# A helical minibinder against a Sneathiella NAD(P)-binding protein

The binder covers a patch on the NAD(P)-binding domain-containing protein from Sneathiella that is made of one exposed helix, the loop that follows it and part of a second helix. The first helix displays a proline, a tyrosine, two alanines and two arginines. The loop adds a leucine and a glutamate, and the second helix offers another glutamate and a lysine.

Target sequence: MGVLDGKIVGFVGTDHLGKPLAKRIRTAGAKTYAFHNIPATRYDFAREGISLCESPAEVADKTSGGAIILTHSDQKQLSAMMEGENSFLEHLTSGTLVIDMGAGDPDVSKEYKKAAQEKGAIWISAPISADESKVASGDLEIQASASDNEYTLALPILNCLGKSISRVDN

Starting binder, 76 residues: SEKQLRMLKTIIREMIEELKGKMPKGKFKRLMKEIKKAKSDEELVKVMKKYAKDDPDVEKVRQILLDLREAFRRQQ

The predicted pose of the binder on its target:
Amino acid sequence: MGVLDGKIVGFVGTDHLGKPLAKRIRTAGAKTYAFHNIPATRYDFAREGISLCESPAEVADKTSGGAIILTHSDQKQLSAMMEGENSFLEHLTSGTLVIDMGAGDPDVSKEYKKAAQEKGAIWISAPISADESKVASGDLEIQASASDNEYTLALPILNCLGKSISRVDN
Amino acid sequence: SEKQLRMLKTIIREMIEELKGKMPKGKFKRLMKEIKKAKSDEELVKVMKKYAKDDPDVEKVRQILLDLREAFRRQQ
């Protein structure tokens, strides 16, 4: 029995850290819906029992009211998934928690946090900078930029990913 | 299903695209065209088998296709 049994967690990734992150979430028992822009990673997800989506927008649709993890290595990757017609952001709905674990421009991330809030969703930043082996072993140190309430909602997921989780003010 | 076939074709096309510089341009174009035209999982498997003959890079993609079909079957 996994600590995330009965939970729905979405995953949208564009970098090499996405694979070990999604594997940990799936192994923790979450029903996982995922998209990744690297086809080899999508293949690995299917082998792990993760339900593939065809786009970030579909992940948002399938995980409404649950949690969604984003990974990306720079602002361009984040912007590509967030902006435009049928984008992830356009499909984000009330009650969904987004945990952005990628590296991006803090000012642009604040705009995405506002946009998510306007849809009734929650957006927190919990960037990671680690190699794949630390991600795979769950040895991350994670500092989440979140309010107390947002942090409480994210903790069950973050605890599956890291050994030291802390909160900082937005 | 139509969604599953579409997903298989998308993944396989992207992987074959990564091989573009490793095979003759004519073979690449014909393979991509036949992948696009396949109307079933079985047709797609036959296309990949045809082009995998004496091509270890395409053979690897063919094995991935078979693994994906099995994974999707288990998820139904």

All the structures described here are computed, and every gain or loss in binding is likewise a prediction, not a measurement.

The binder meets the target with helices 1 and 4. On helix 1, K3, R6 and E14 form salt bridges with target E58, E54 and R42, respectively. Binder M7 lies against target L52 and E54, I11 against R42, and M15 against P39 and A40. On helix 4, I64, D67 and L68 gather around target Y43. Farther along, binder A71 meets target A46, F72 meets L52, and Q75 makes a hydrogen bond to the backbone of target I50.

Each round makes one or two substitutions in the running best, which at first is the starting binder, and compares the variant with it.

## Helix 1 and the binder's outer surface

Round 1 makes Q4L/L5F, and the variant is predicted to bind more tightly. Both positions are on helix 1, but neither holds a lasting contact with the target before or after the change, so the contacts do not explain the gain. Leucine generally suits a helix and might steady this one, although the effects of the two substitutions cannot be separated. Both are carried forward in the running best.

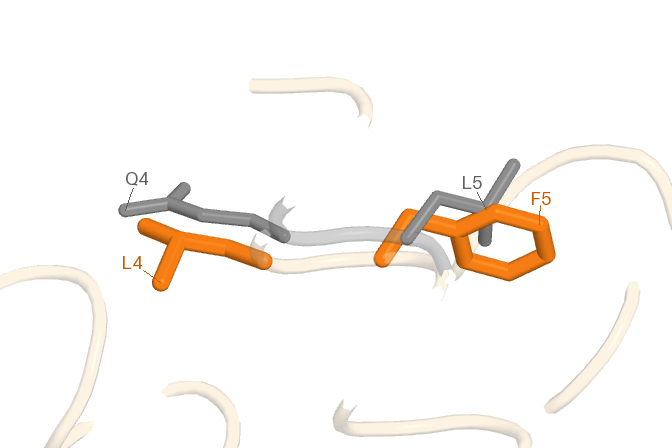
Q4L/L5F, with no target residue near enough to draw; close-ups show old side chains in gray, new ones in orange and target residues in blue. Throughout, dashed lines are the polar contacts of just the one model drawn; only those that persist from model to model count as bonds in the text.

In round 2, R6Q is predicted to bind much more weakly and is dropped. The arginine on helix 1 forms a salt bridge with E54 in the target's loop, whereas glutamine finds no regular partner. Glutamine is shorter and uncharged, so the likely cause is the loss of both reach and attraction toward the carboxylate.

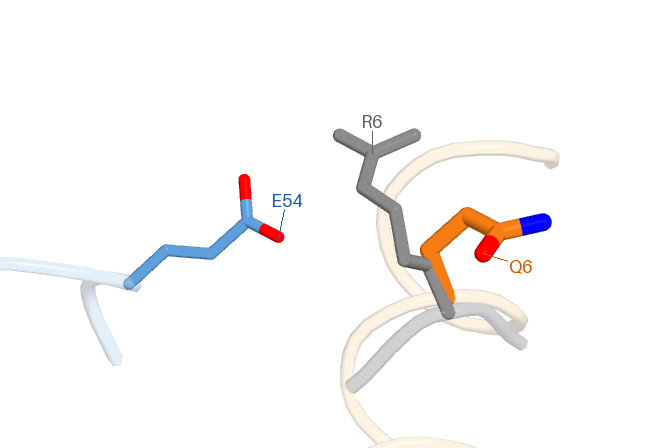
Binder R6Q beside target E54.

Round 3 tries E18Q, which is predicted to bind more weakly. This helix 1 position only grazes target P39, whether it holds the acid or the amide, and the contacts offer no explanation. The negative charge may help at a distance, since the nearby target helix carries arginines, or it may support the binder's own fold. E18 stays.

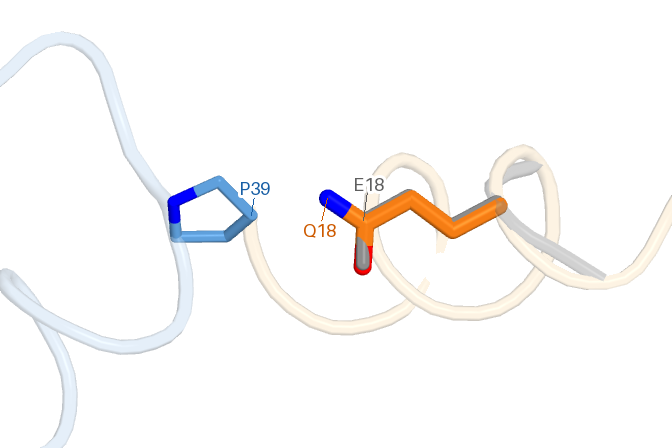
Binder E18Q near target P39.

With K46A in round 4, the binder is predicted to bind about as tightly as before. Its position 46 is on helix 3, where neither lysine nor alanine engages the target, which is probably why removing a long charged side chain matters so little. The substitution is not adopted.

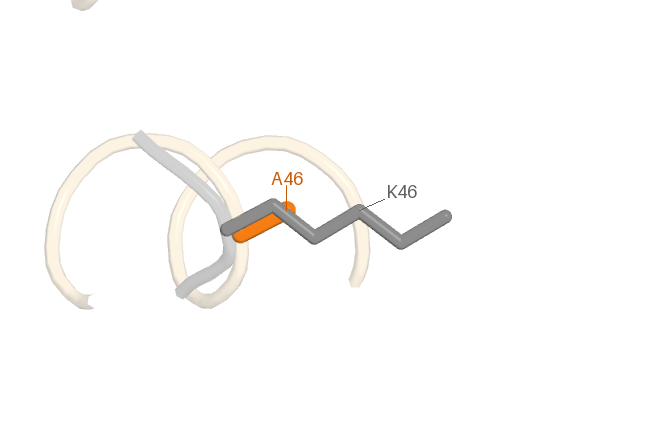
Binder K46A, with no target residue close enough to show.

Round 5 introduces K3I, and the design is predicted to bind far more weakly. Near the start of helix 1, the lysine rests against target E54 and pairs with E58, despite the like charge of target K62 close by. With isoleucine, the binder has no reliable modelled placement on the target. A branched hydrocarbon cannot replace the ion pair and is plausibly a poor neighbor for this charged corner. The running best keeps K3.

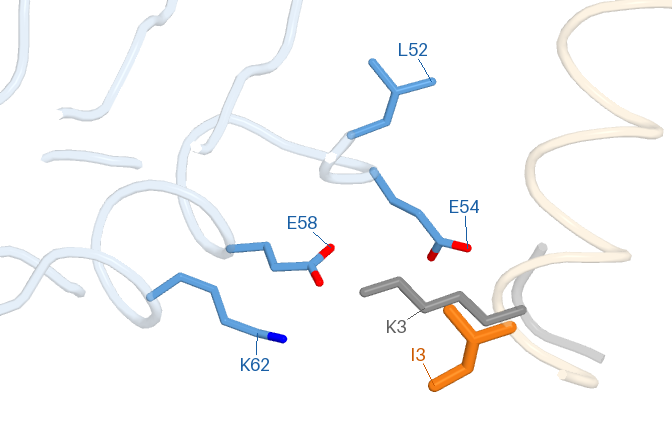
Binder K3I with target L52, E54, E58 and K62.

## Around target Y43 and E54

Round 6 combines K3Q/L68V, a pair predicted to bind much more weakly. Binder Q3 gives up the salt bridge to target E58 and only brushes K62. On helix 4, V68 meets target A46 and R47, where leucine met Y43.

The whole binder also shifts. Its R6 loses the salt bridge to target E54, its M7 trades E54 for S51, and its I11 moves from R42 to Y43 and L52. The new contacts apparently fail to make up for the lost ion pairs, though neither substitution can be blamed alone. Both are discarded.

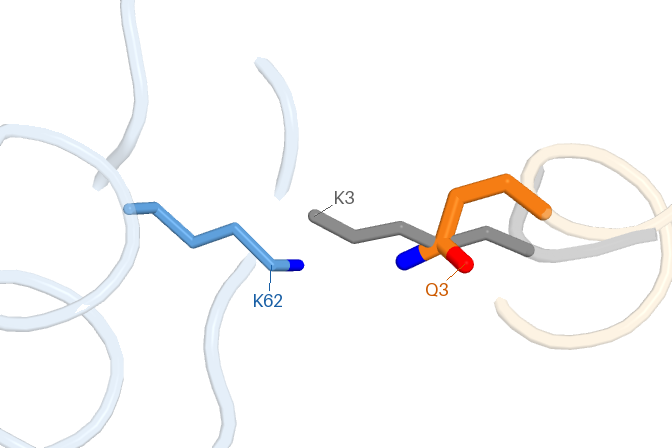
Binder K3Q near target K62, with the old binder overlaid on the new pose.

In round 7, I64F yields a design predicted to bind far more weakly. The isoleucine on helix 4 sits against target Y43, and once it is replaced, the arrangement of the complex becomes uncertain. Two aromatic rings can interact well, but only with room to adopt a suitable geometry, and phenylalanine may be too bulky here. I64 is retained.

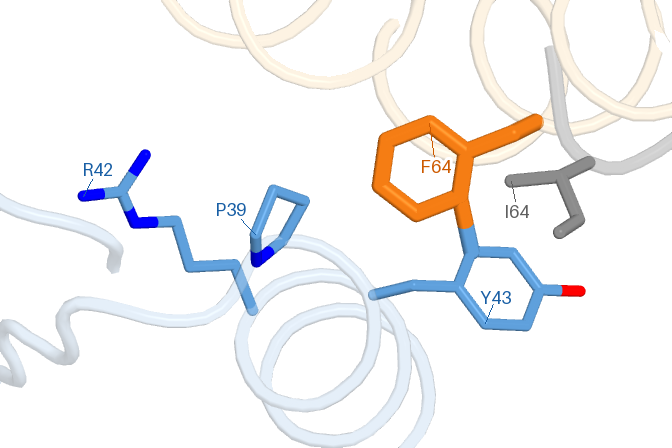
Binder I64F with target P39, R42 and Y43.

Round 8 makes M15K/I64T, and the result is predicted to bind much more weakly. Binder M15 covers target P39 and A40 while I64 covers Y43, but the variant settles into no dependable position. Both substitutions put polar groups against largely nonpolar surface, where they would probably shed water without gaining a partner. Either or both could cause the loss, and neither is kept.

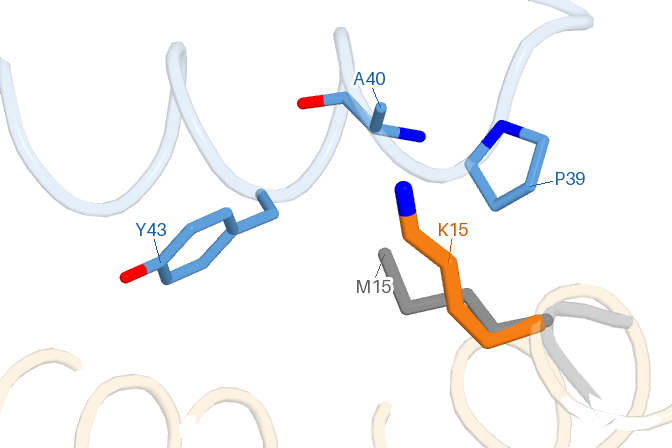
Binder M15K with target P39, A40 and Y43, the variant overlaid on the earlier design's pose.

The round 9 variant, I11M/L68Y, is predicted to bind far more weakly. In the running best, I11 leans on target R42 and L68 on Y43; the new complex is too uncertain for its contacts to be read. Methionine is more flexible than isoleucine, and tyrosine is larger and more polar than leucine, so either might disturb the fit against the target helix. The pair is set aside.

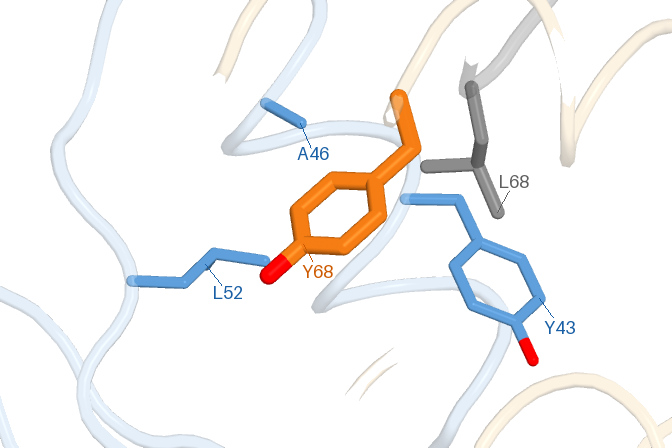
Binder L68Y with target Y43, A46 and L52.

Round 10 tests R6H, which is predicted to bind more weakly. Histidine keeps a hydrogen bond to target E54 in place of the salt bridge. The penalty is smaller than that of glutamine in round 2, which loses the contact altogether. Because histidine is mostly uncharged at neutral pH, the series suggests that a hydrogen bond recovers only part of what an ion pair provides. R6 remains.

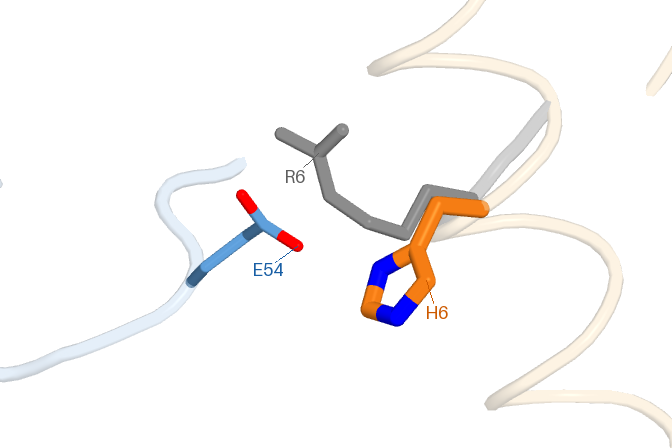
Binder R6H beside target E54.

In round 11, T10R/L68R is predicted to bind much more weakly. Binder T10 on helix 1 makes only glancing contact with target R42, and L68 lies against Y43. No trustworthy binding arrangement emerges for the variant. Both new arginines would approach a target helix that already bears R42 and R47, so repulsion is a reasonable guess, as is the loss of leucine's nonpolar contact. The running best is unchanged.

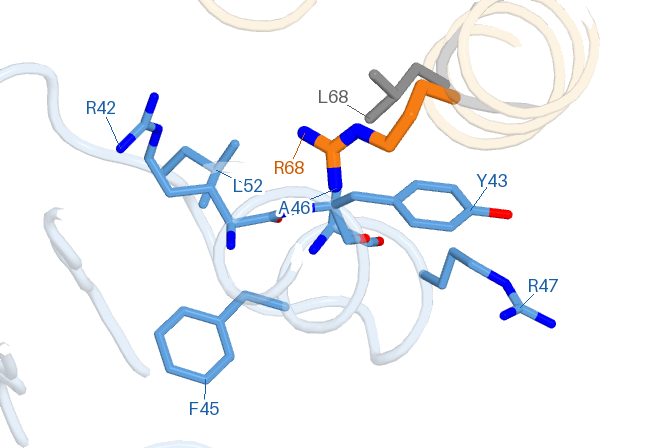
Binder L68R near target R42, Y43, A46 and R47, the variant overlaid on the earlier design's pose.

## The surface at target L52 and A46

Round 12 makes M7I, and the design is predicted to bind more tightly. Isoleucine on helix 1 touches the same target loop residues as methionine, L52 and E54, so the partners alone do not account for the gain. A stiffer, branched side chain may fit better or give up less freedom on binding. Binder K3 meanwhile stops resting against target E54, which suggests that its value lies more in the salt bridge to E58. M7I joins Q4L/L5F in the running best.

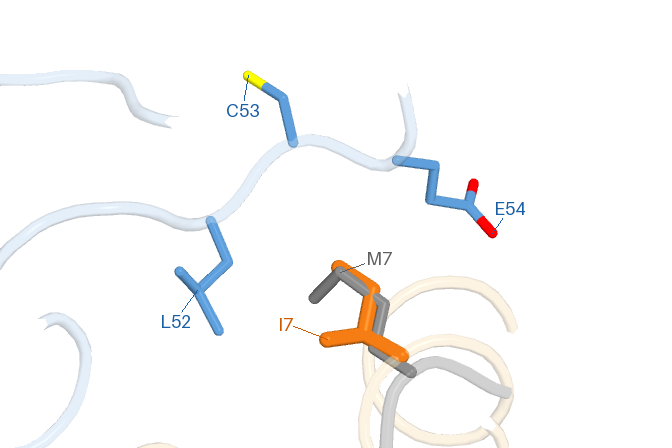
Binder M7I with target L52, C53 and E54.

With A71I in round 13, the binder is predicted to bind more tightly. Alanine on helix 4 reaches only target A46, while isoleucine keeps that contact and extends to R47. An arginine has a hydrocarbon stem beneath its charged tip, and the larger side chain probably buries some of that nonpolar surface. A71I is carried forward.

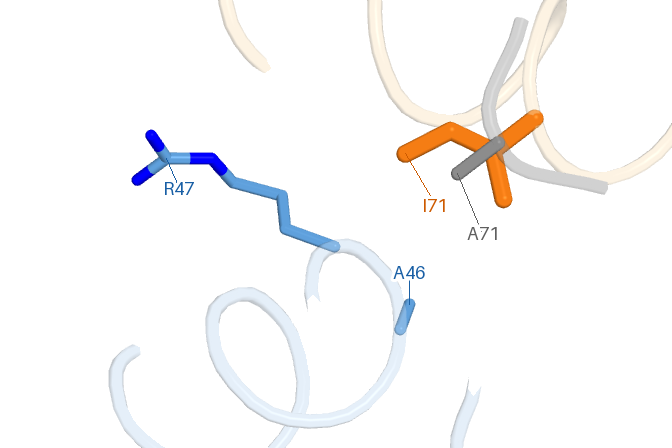
Binder A71I with target A46 and R47.

## Binder R6 and the side chains near target Y43

Round 14 pairs R6N/L68V, and the variant is predicted to bind far more weakly. The original residues supply the salt bridge to target E54 and a contact with Y43; without them, the binder cannot be placed with any certainty. Asparagine is neutral and even shorter than glutamine, so round 2 suggests that R6N could be enough to explain the result. The share due to valine is unknown, and both substitutions are dropped.

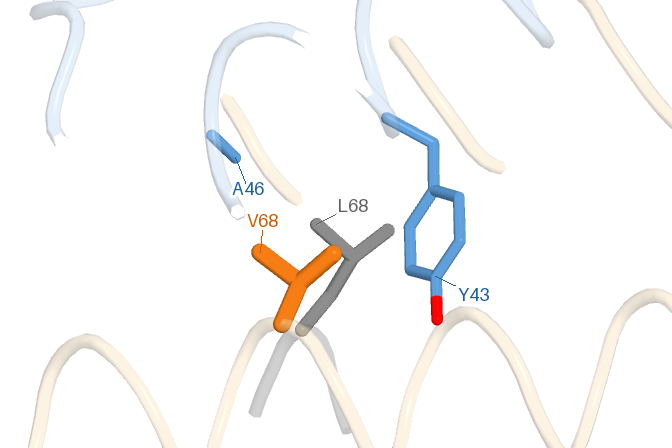
Binder L68V with target Y43 and A46.

In round 15, R6H/M15W is predicted to bind more weakly. Tryptophan preserves the contacts of binder M15 with target P39 and A40 and adds Y43, but H6 only skims E54, where arginine forms a salt bridge. Since R6H alone is unfavorable in round 10, it may well account for this loss too. Whether tryptophan helps or harms remains open, and the pair is not kept.

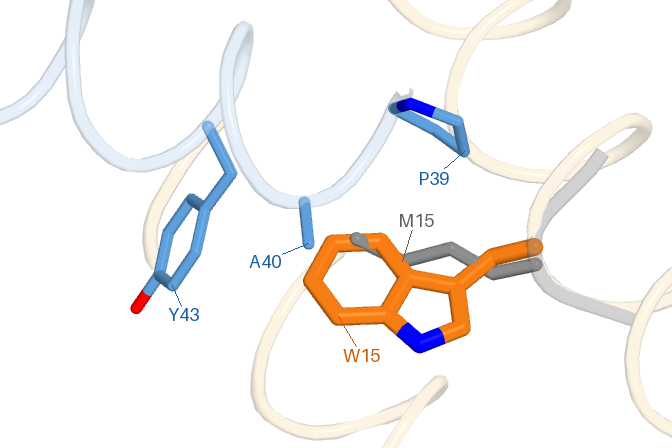
Binder M15W with target P39, A40 and Y43.

Round 16 changes neighbors on helix 4 with D67Y/L68K, giving a design predicted to bind much more weakly. Both original residues touch target Y43, and D67 also forms a hydrogen bond with it. The variant has no well-defined position on the target. Removing an acid and adding a base makes this face more positive beside target R42 and R47, which is probably unfavorable, and the new ring may add crowding. D67 and L68 stay.

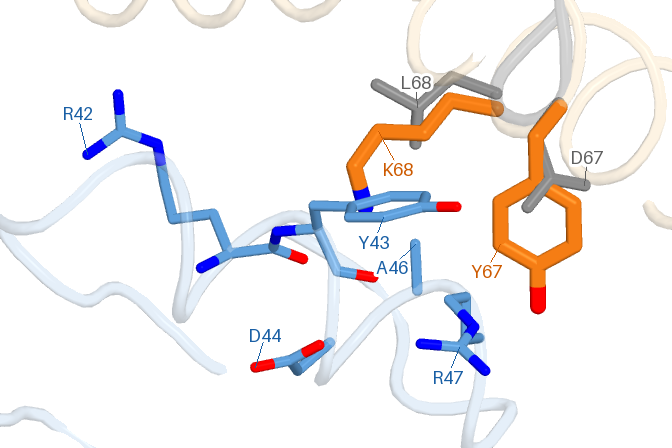
Binder D67Y/L68K near target R42, Y43, D44 and R47, the variant overlaid on the earlier design's pose.

Round 17 makes L68G, which is predicted to bind more weakly. With no side chain, glycine scarcely reaches target Y43, the leucine's partner. Other binder residues gain contacts: I11 with target Y43, F72 with A46, and D67 through a salt bridge to R47. These may soften the loss, although glycine also tends to destabilize a helix. The penalty is milder than for any pair that alters L68, so those larger losses may reflect the accompanying substitution or an ill-suited replacement side chain. L68 is retained.

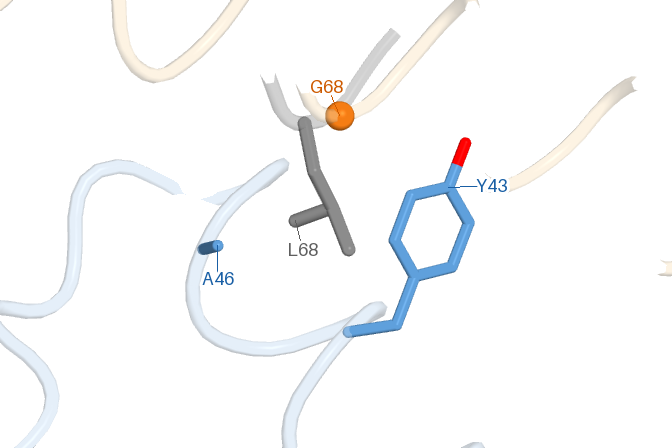
Binder L68G with target Y43 and A46.

## The whole interface

The best design overall is the one from round 13. It carries Q4L/L5F/M7I/A71I, has a confidently modelled interface and is predicted to bind much more tightly than the starting binder.

Final sequence: SEKLFRILKTIIREMIEELKGKMPKGKFKRLMKEIKKAKSDEELVKVMKKYAKDDPDVEKVRQILLDLREIFRRQQ

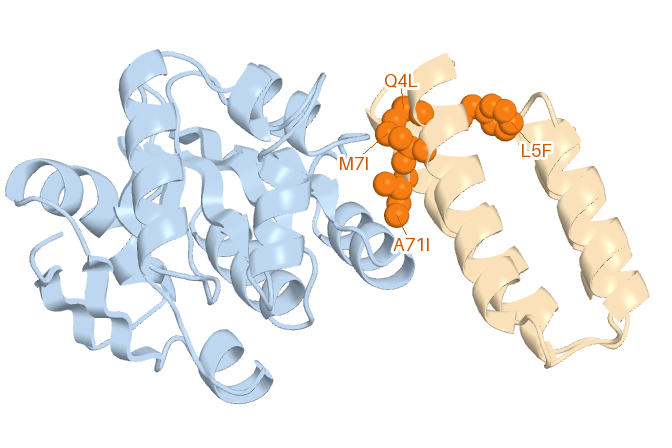
The final complex, with the target in pale blue, the binder in pale orange and the side chains that differ from the start as orange spheres.

Against this target, the predictions favor long, positively charged side chains at the start of helix 1, with binder K3 facing target E58 and R6 facing E54. The evidence is clearest at position 6, where a hydrogen bond is an incomplete replacement for the salt bridge. Farther along the helix, acids appear suitable: binder E14 pairs with target R42, though it is never varied, and E18 fares better than glutamine.

Elsewhere, the predictions favor medium-sized nonpolar side chains: binder I7 against target L52 and E54, I71 across A46 and R47, and I64 and L68 around Y43, with D67 supplying a hydrogen bond. Binder I11, M15 and F72 complete this surface, but their individual contributions are not isolated. L4 and F5 are favored as a pair, without a direct contact to explain why.

The changes to avoid are those that remove the charge at binder position 3, 6 or 18, put phenylalanine at 64 or strip the side chain from 68. Less directly, the paired substitutions also argue against adding positive charge opposite the target helix that carries R42, Y43 and R47.